# Antibody variants against holo-[acyl-carrier-protein] synthase

The starting design is an antibody Fv set against helices and a glycine-rich loop of holo-[acyl-carrier-protein] synthase from Shewanella baltica. All structures and binding outcomes here are computed predictions, not assay results.

Target: MAIVGLGTDIVEIERIQAHVARAGDKLAKRVLTEAELAIYTGHSQPSRYLAKRFAAKEAAAKALGTGIGRGVSFQHIHIGNNEDGAPTIHFTEGALARLQQLKATVGHISIADEKSYAIATVIIESQ

Starting design: VH: QVQLVQSGAEVKKPGSSVKVSCKASGGTFTYYSIHWVRQAPGQGLEWIGRIRADYGTANYNQKFKGRATITADKSTSTAYMELSSLRSEDTAVYYCARAAPGDILPITYWGQGTLVTVSS VL: QIQLTQSPSSLSASVGDRVTITCSASSSIGDMYWYQQKPGKAPKAWIYYADILQSGVPSRFSGSGSGTDYTLTISSLQPEDFATYYCQQNRGYPFTFGGGTKVEIK

Predicted complex (target, then binder):
Amino acid sequence: MAIVGLGTDIVEIERIQAHVARAGDKLAKRVLTEAELAIYTGHSQPSRYLAKRFAAKEAAAKALGTGIGRGVSFQHIHIGNNEDGAPTIHFTEGALARLQQLKATVGHISIADEKSYAIATVIIESQ
Amino acid sequence: QVQLVQSGAEVKKPGSSVKVSCKASGGTFTYYSIHWVRQAPGQGLEWIGRIRADYGTANYNQKFKGRATITADKSTSTAYMELSSLRSEDTAVYYCARAAPGDILPITYWGQGTLVTVSS
Amino acid sequence: QIQLTQSPSSLSASVGDRVTITCSASSSIGDMYWYQQKPGKAPKAWIYYADILQSGVPSRFSGSGSGTDYTLTISSLQPEDFATYYCQQNRGYPFTFGGGTKVEIK
């Protein structure tokens, strides 16, 4: 059993805020899955939620070794929370196929933010 | 203020290579993808590929696979596009352009362009 | 790859005319991006997400569309609108551009 991928990404929240101010939910609709978009639209701080998910999915794509765009899309990466509120990650479609190419079975994620930035780290583990 | 400044015009012989540079300033170089697009005289725009420096690898239009090499140097905030085995059809203005991460966001700023002329 | 068919390839119109440029994709895409290019200059971002104007773009420009069919409209053509307009998609690799529409003022 081994760590077969690691990725981290940092996002300036004001950049996400500016994009939402100019283009509404267009970015959110391309980045967030249907379930995540439902949370976003009811969220008290939607731009911060989006920034965290953007950073998380970028980090996940780095951990998979592809980045977004080589068969791995934002829509293939699903970020949720467990009963303790800690973030969780799972993969579908092209991202799942890449996970399987790495002979990996599970991803782990941590997300943090401060006033100006959101950061995420993802590790990919083989069993 | 974001700027993309490209290297100067080049005249090359068929069969040789050219390497065009694109120096980015204003903003964090690793947050953005650098795209390369070319335009032959009197023609439209053609996407060559892109790189994001923190990923270290590039995506290519299959038309240019094997001839194009896109790289980035984080320490100088500079992206490069090298095209080998040049032919007269490669005569074009080569642009670098910046898009936000994830490649689903708009290309918002373009370099001034670099004319590459391939003639015998 | 996703082909973008832009129509017309060129047009000539009078100042004050309503001008419409179309861009059709070979498969459904979620958005369209438009660029203005003047001779000897780099392209400029003009419209993104099909209908959002870039900062500094006059309000006489508008964009619309969904799925495969998108338009750029100039409600009252001005002399400074002489340029070539390109549509572009970033839904799939390779990114592709339409062939361009050259707009000339009579």

Binder residues are marked HC (heavy chain) or LC (light chain) and numbered sequentially along each chain; unmarked residues are the target's.

In CDR-H2, HC R52 pairs with D9 and E58. In CDR-H3, HC I104 rests against L27, R30 and F74. The LC faces basic R22, K26 and R30.

## Trial 1: HC P to L at position 101, L to I at position 105

Q: How do these CDR-H3 substitutions fare?

A: Computed binding goes up, and both carry forward. HC P101 only grazes F54 and E58, whereas leucine nestles against I16, H19, L27 and F54, plausibly burying more hydrophobic surface. HC I105 keeps the H19 contact but gives up L27.

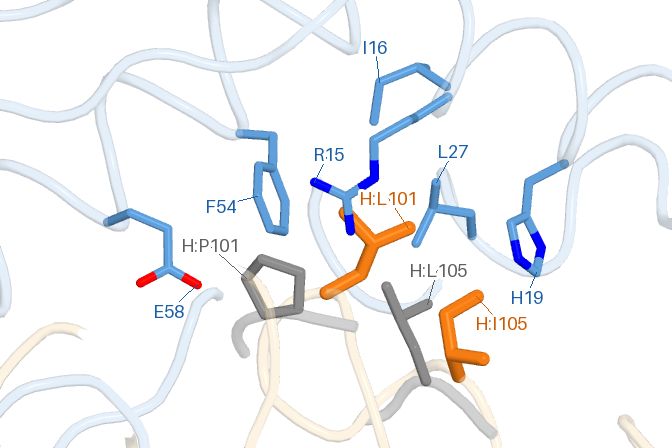
HC substitutions at 101 and 105 (old gray, new orange), with target I16, H19, L27 and F54 (blue). Throughout, dashed lines are the polar contacts of just the one model drawn; a bond that most other predictions lack is treated as absent in the text.

## Trial 2: LC D to E at position 51, N to R at position 90

Q: What do longer side chains do in CDR-L2 and CDR-L3?

A: They are strongly disfavored by the calculation, and no reliable pose emerges. In the running best, LC D51 pairs with K26 and LC N90 hydrogen-bonds to R30, which another arginine may repel.

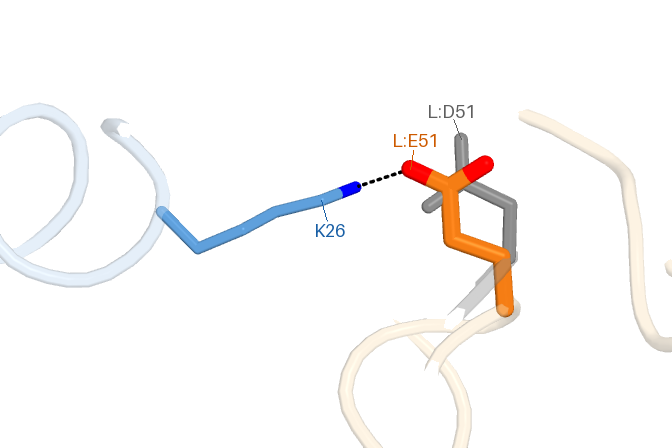
LC D to E at position 51, with target K26.

## Trial 3: HC I to R at position 105, LC R to Q at position 91

Q: What if CDR-H3 gains an arginine and CDR-L3 loses one?

A: Computed binding goes down sharply, leaving the pose uncertain. HC I105 lies against H19, near hydrophobic residues that may tolerate charge poorly. LC R91 only brushes R30.

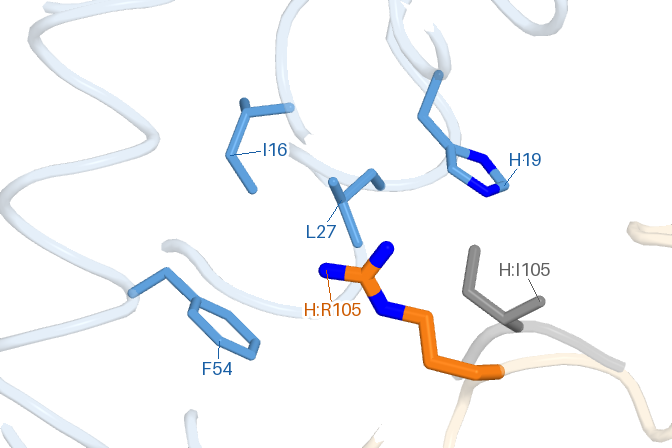
HC I to R at position 105, overlaid on the earlier pose with target I16, H19, L27 and F54.

## Trial 4: HC N to Q at position 59, I to L at position 105

Q: Do these conservative substitutions matter?

A: Computed binding is essentially unchanged, and neither is kept. In CDR-H2, HC Q59 hydrogen-bonds to the backbone of R70 instead of G69. HC L105 meets H19 as isoleucine does.

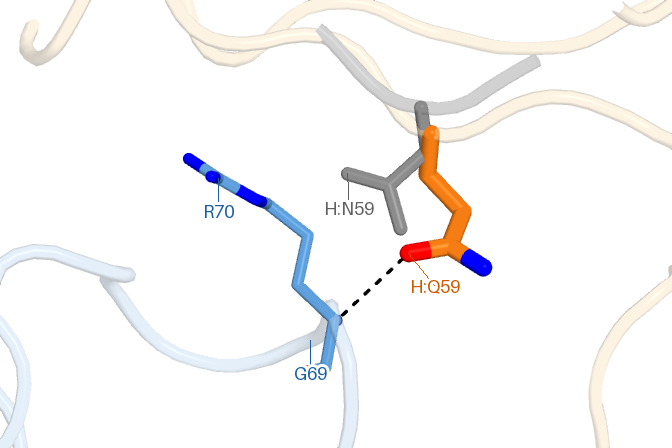
HC N to Q at position 59, with target G69 and R70.

## Trial 5: HC G to E at position 102, LC Y to S at position 49

Q: What if CDR-H3 gains an acid and CDR-L2 loses a ring?

A: The calculation strongly disfavors the pair. HC E102 presses against E58, which glycine hardly reaches, suggesting charge repulsion. LC S49 retains K26 but loses the tyrosine's packing against A23.

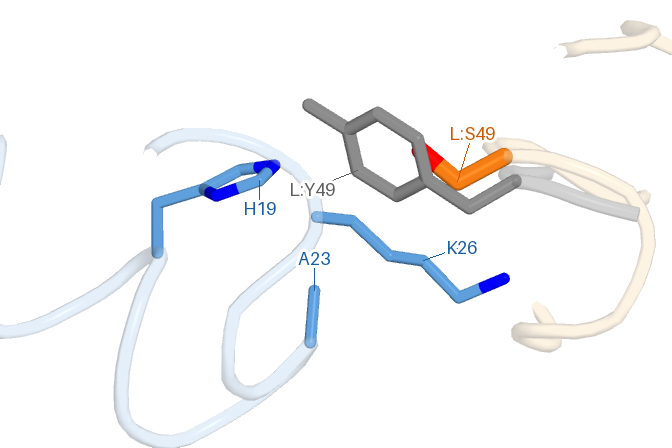
LC Y to S at position 49, with target H19, A23 and K26.

## Trial 6: HC R to E at position 52, I to L at position 105

Q: How does a charge reversal fare alongside a conservative swap?

A: Computed binding goes down steeply, with no dependable pose. HC R52 forms a salt bridge with E58, which glutamate would probably repel. HC L105, tolerated in trial 4, is the less likely cause.

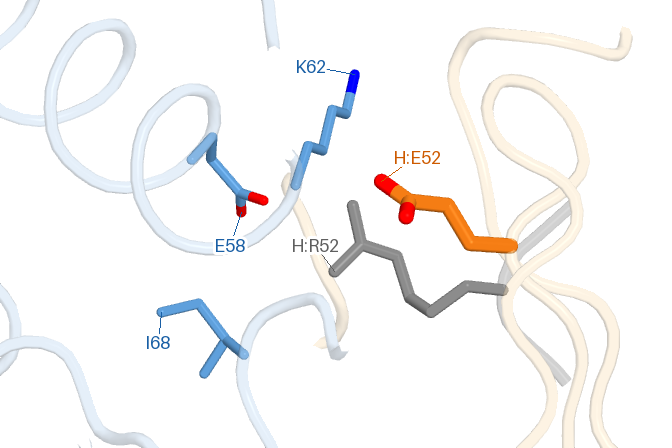
HC R to E at position 52, with target E58, K62 and I68.

## Trial 7: HC T to I at position 57, LC G to Y at position 30

Q: What does added bulk do in CDR-H2 and CDR-L1?

A: It is favored by the calculation, and both substitutions join the running best. HC I57 packs against T66 and R70, which threonine only skims. LC Y30 lies against R30, where glycine has no steady contact. Either addition could explain the gain.

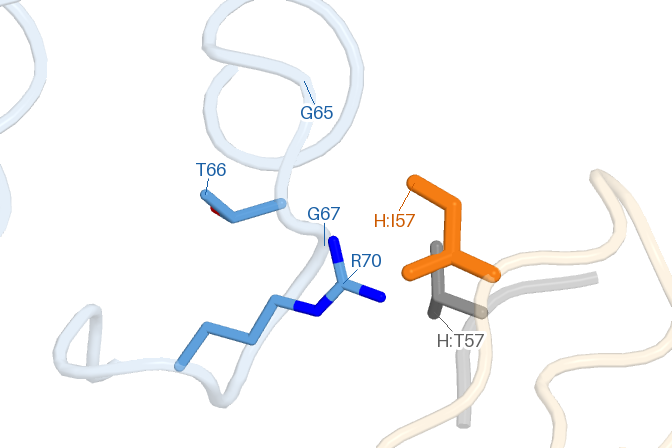
HC T to I at position 57, with target T66 and R70.

## Trial 8: HC I to D at position 104, LC D to E at position 51

Q: How do these acidic replacements fare?

A: Both together are heavily disfavored by the calculation, and the pose is unresolved. Aspartate would put charge where HC I104 meets hydrophobic L27 and F74, probably at a cost. Lengthening LC D51 may also disturb its K26 salt bridge.

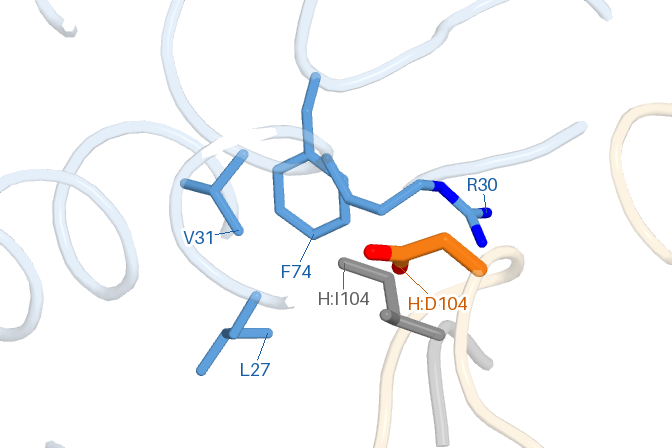
HC I to D at position 104, overlaid on the earlier pose with target L27, R30, V31 and F74.

## Trial 9: HC I to F at position 104, I to P at position 105

Q: What happens with two rings in CDR-H3?

A: Computed binding goes far down, without a trustworthy pose. Phenylalanine may overfill isoleucine's place among L27, R30 and F74, while proline may distort the loop beside H19.

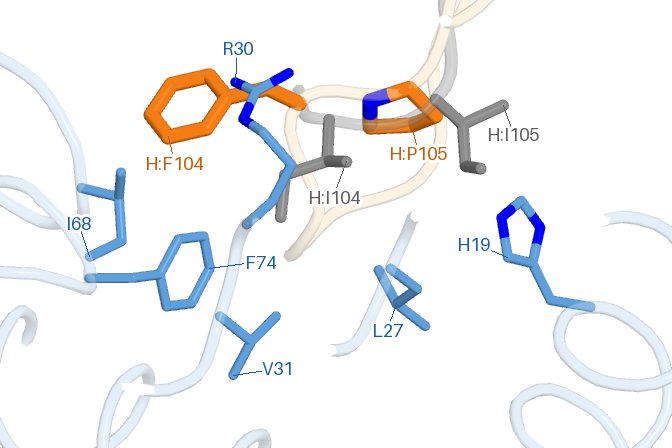
HC substitutions at 104 and 105, overlaid on the earlier pose with target H19, L27, R30 and F74.

## Trial 10: LC D to S at position 51, N to S at position 90

Q: What do two serines do here?

A: The calculation disfavors them by a wide margin. LC S51 loses the K26 salt bridge and LC S90 the R30 hydrogen bond. Serine is uncharged and probably too short to replace either link.

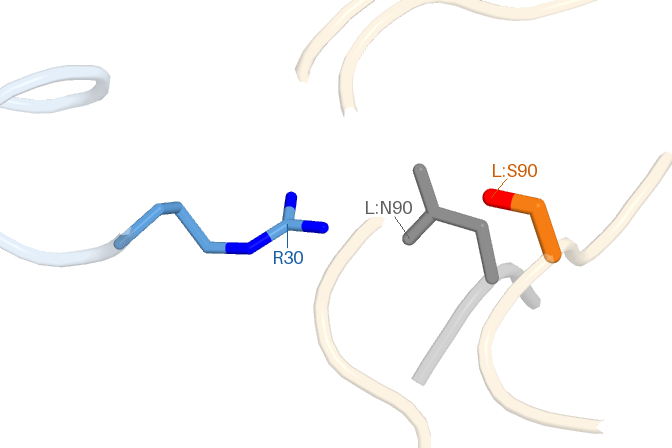
LC N to S at position 90, with target R30.

## Trial 11: HC R to L at position 52, N to Q at position 59

Q: How does this CDR-H2 pair compare?

A: Computed binding goes down. HC L52 merely grazes G67, while HC Q59 touches R70 as asparagine does. The lost salt bridge to E58 is the likelier cause.

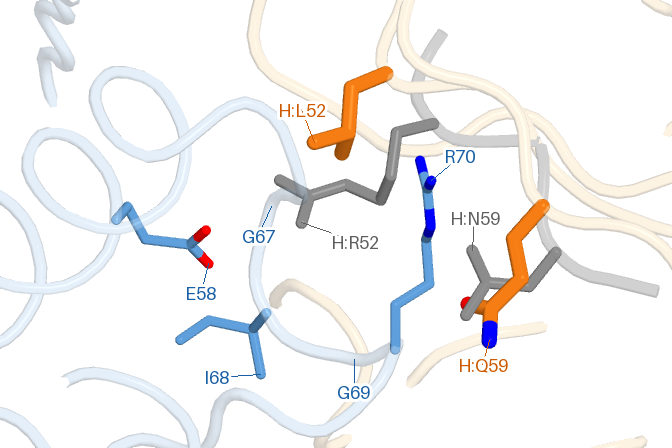
HC substitutions at 52 and 59, with target E58, G67 and R70.

## Trial 12: HC I to T at position 57, G to N at position 102

Q: What if threonine returns and CDR-H3 gains an amide?

A: The variant is disfavored by the calculation. HC T57 loses packing against T66. HC N102 gains a hydrogen bond to E58 and packing with I68 and F74, but may strain a loop suited to glycine.

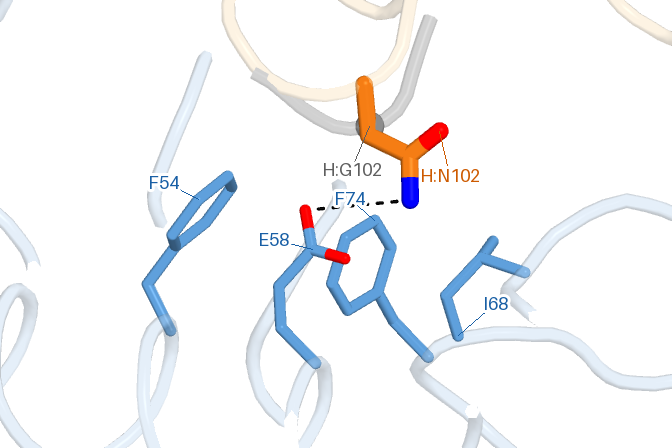
HC G to N at position 102, with target E58, I68 and F74.

## Trial 13: HC A to D at position 100, I to L at position 107

Q: How do these substitutions on CDR-H3's flanks fare?

A: Computed binding goes up, and both enter the running best. HC D100 forms a salt bridge with R15, which alanine scarcely contacts, so complementary charge may help. Neither residue at HC 107 steadily touches the target.

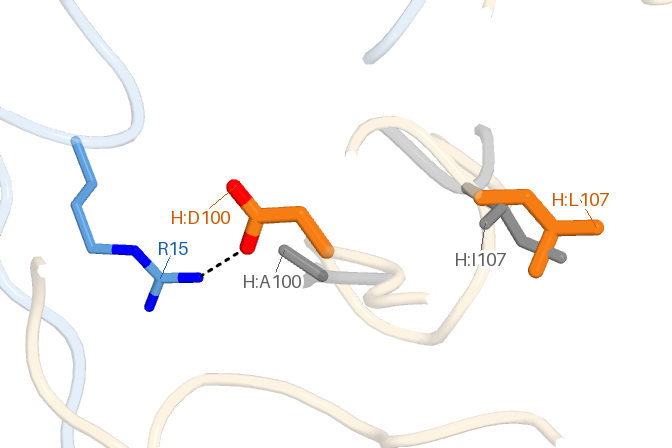
HC substitutions at 100 and 107, with target R15.

## Trial 14: HC I to Q at position 104, LC Q to E at position 54

Q: What if CDR-H3 gains an amide and CDR-L2 an acid?

A: The calculation disfavors this combination, although LC E54 adds a salt bridge to R22. HC Q104 keeps isoleucine's neighbors, L27, R30 and F74, but burying its polar amide is probably costly.

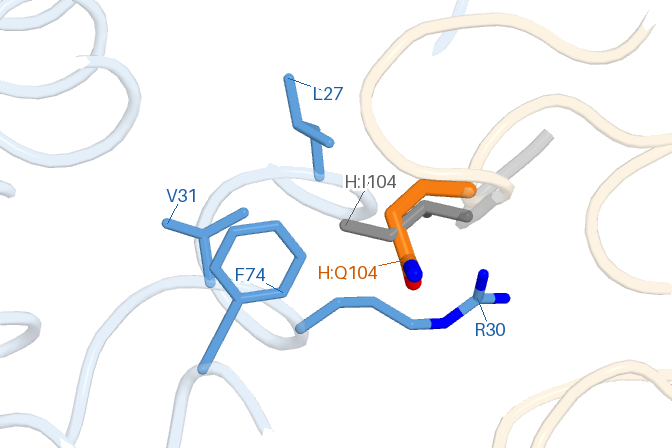
HC I to Q at position 104, with target L27, R30 and F74.

## Trial 15: HC D to E at position 100, LC S to T at position 55

Q: Does one extra carbon at each site matter?

A: Computed binding stays about level, and the running best stands. LC T55, in CDR-L2, just reaches R22. HC E100 loses the R15 salt bridge, suggesting that nearby negative charge may suffice.

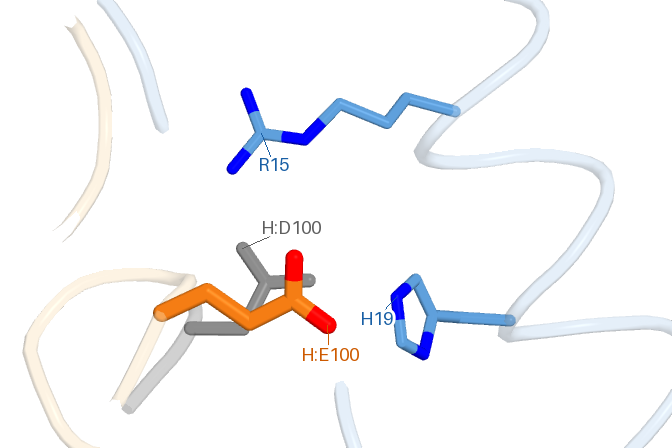
HC D to E at position 100, with target R15 and H19.

## Trial 16: HC N to F at position 59, G to F at position 102

Q: What do two phenylalanines do?

A: Computed binding goes down. HC F59 trades a hydrogen bond to R70 for packing, and HC A58 loses its backbone bond there. HC F102 presses against F54 and E58, possibly crowding them.

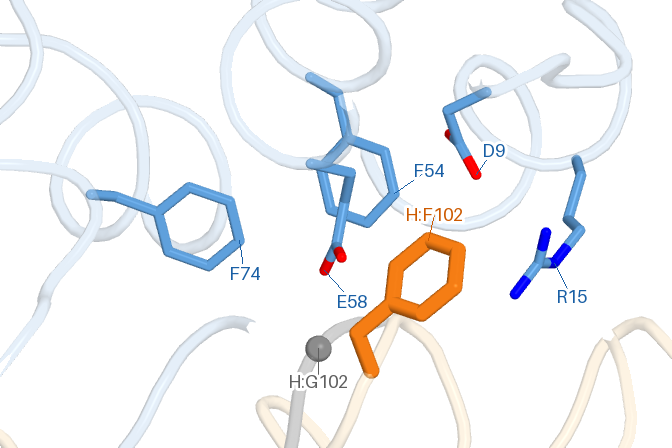
HC G to F at position 102, with target F54 and E58.

## The overall best

The trial 13 design, which also carries the substitutions of trials 1 and 7, is strongly favored by the calculation over the start, and its predicted interface is confident.

Final design: VH: QVQLVQSGAEVKKPGSSVKVSCKASGGTFTYYSIHWVRQAPGQGLEWIGRIRADYGIANYNQKFKGRATITADKSTSTAYMELSSLRSEDTAVYYCARADLGDIIPLTYWGQGTLVTVSS VL: QIQLTQSPSSLSASVGDRVTITCSASSSIYDMYWYQQKPGKAPKAWIYYADILQSGVPSRFSGSGSGTDYTLTISSLQPEDFATYYCQQNRGYPFTFGGGTKVEIK

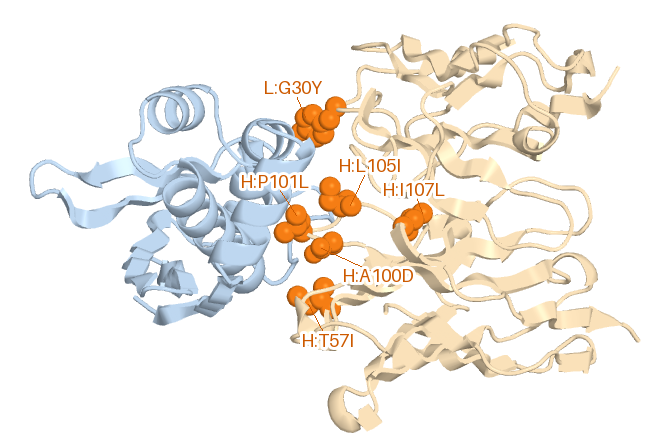
The final complex, with target pale blue, binder pale orange and substituted side chains as orange spheres.

## What this target wants

The predictions favor an aliphatic CDR-H3 center: HC L101 and HC I104 against the L27, F54 and F74 patch, with isoleucine or leucine at HC 105 beside H19. Around it they favor complementary polar partners: HC R52 for E58, an acid at HC 100 near R15, LC D51 for K26 and LC N90 for R30. HC I57, LC Y30 and LC Y49 supply further packing.

Disfavored variants replace HC G102 with larger residues, put polar or aromatic groups at HC 104, put arginine or proline at HC 105, or disturb the partners of E58, K26 and R30. Because the substitutions come in pairs, each position's role remains an inference.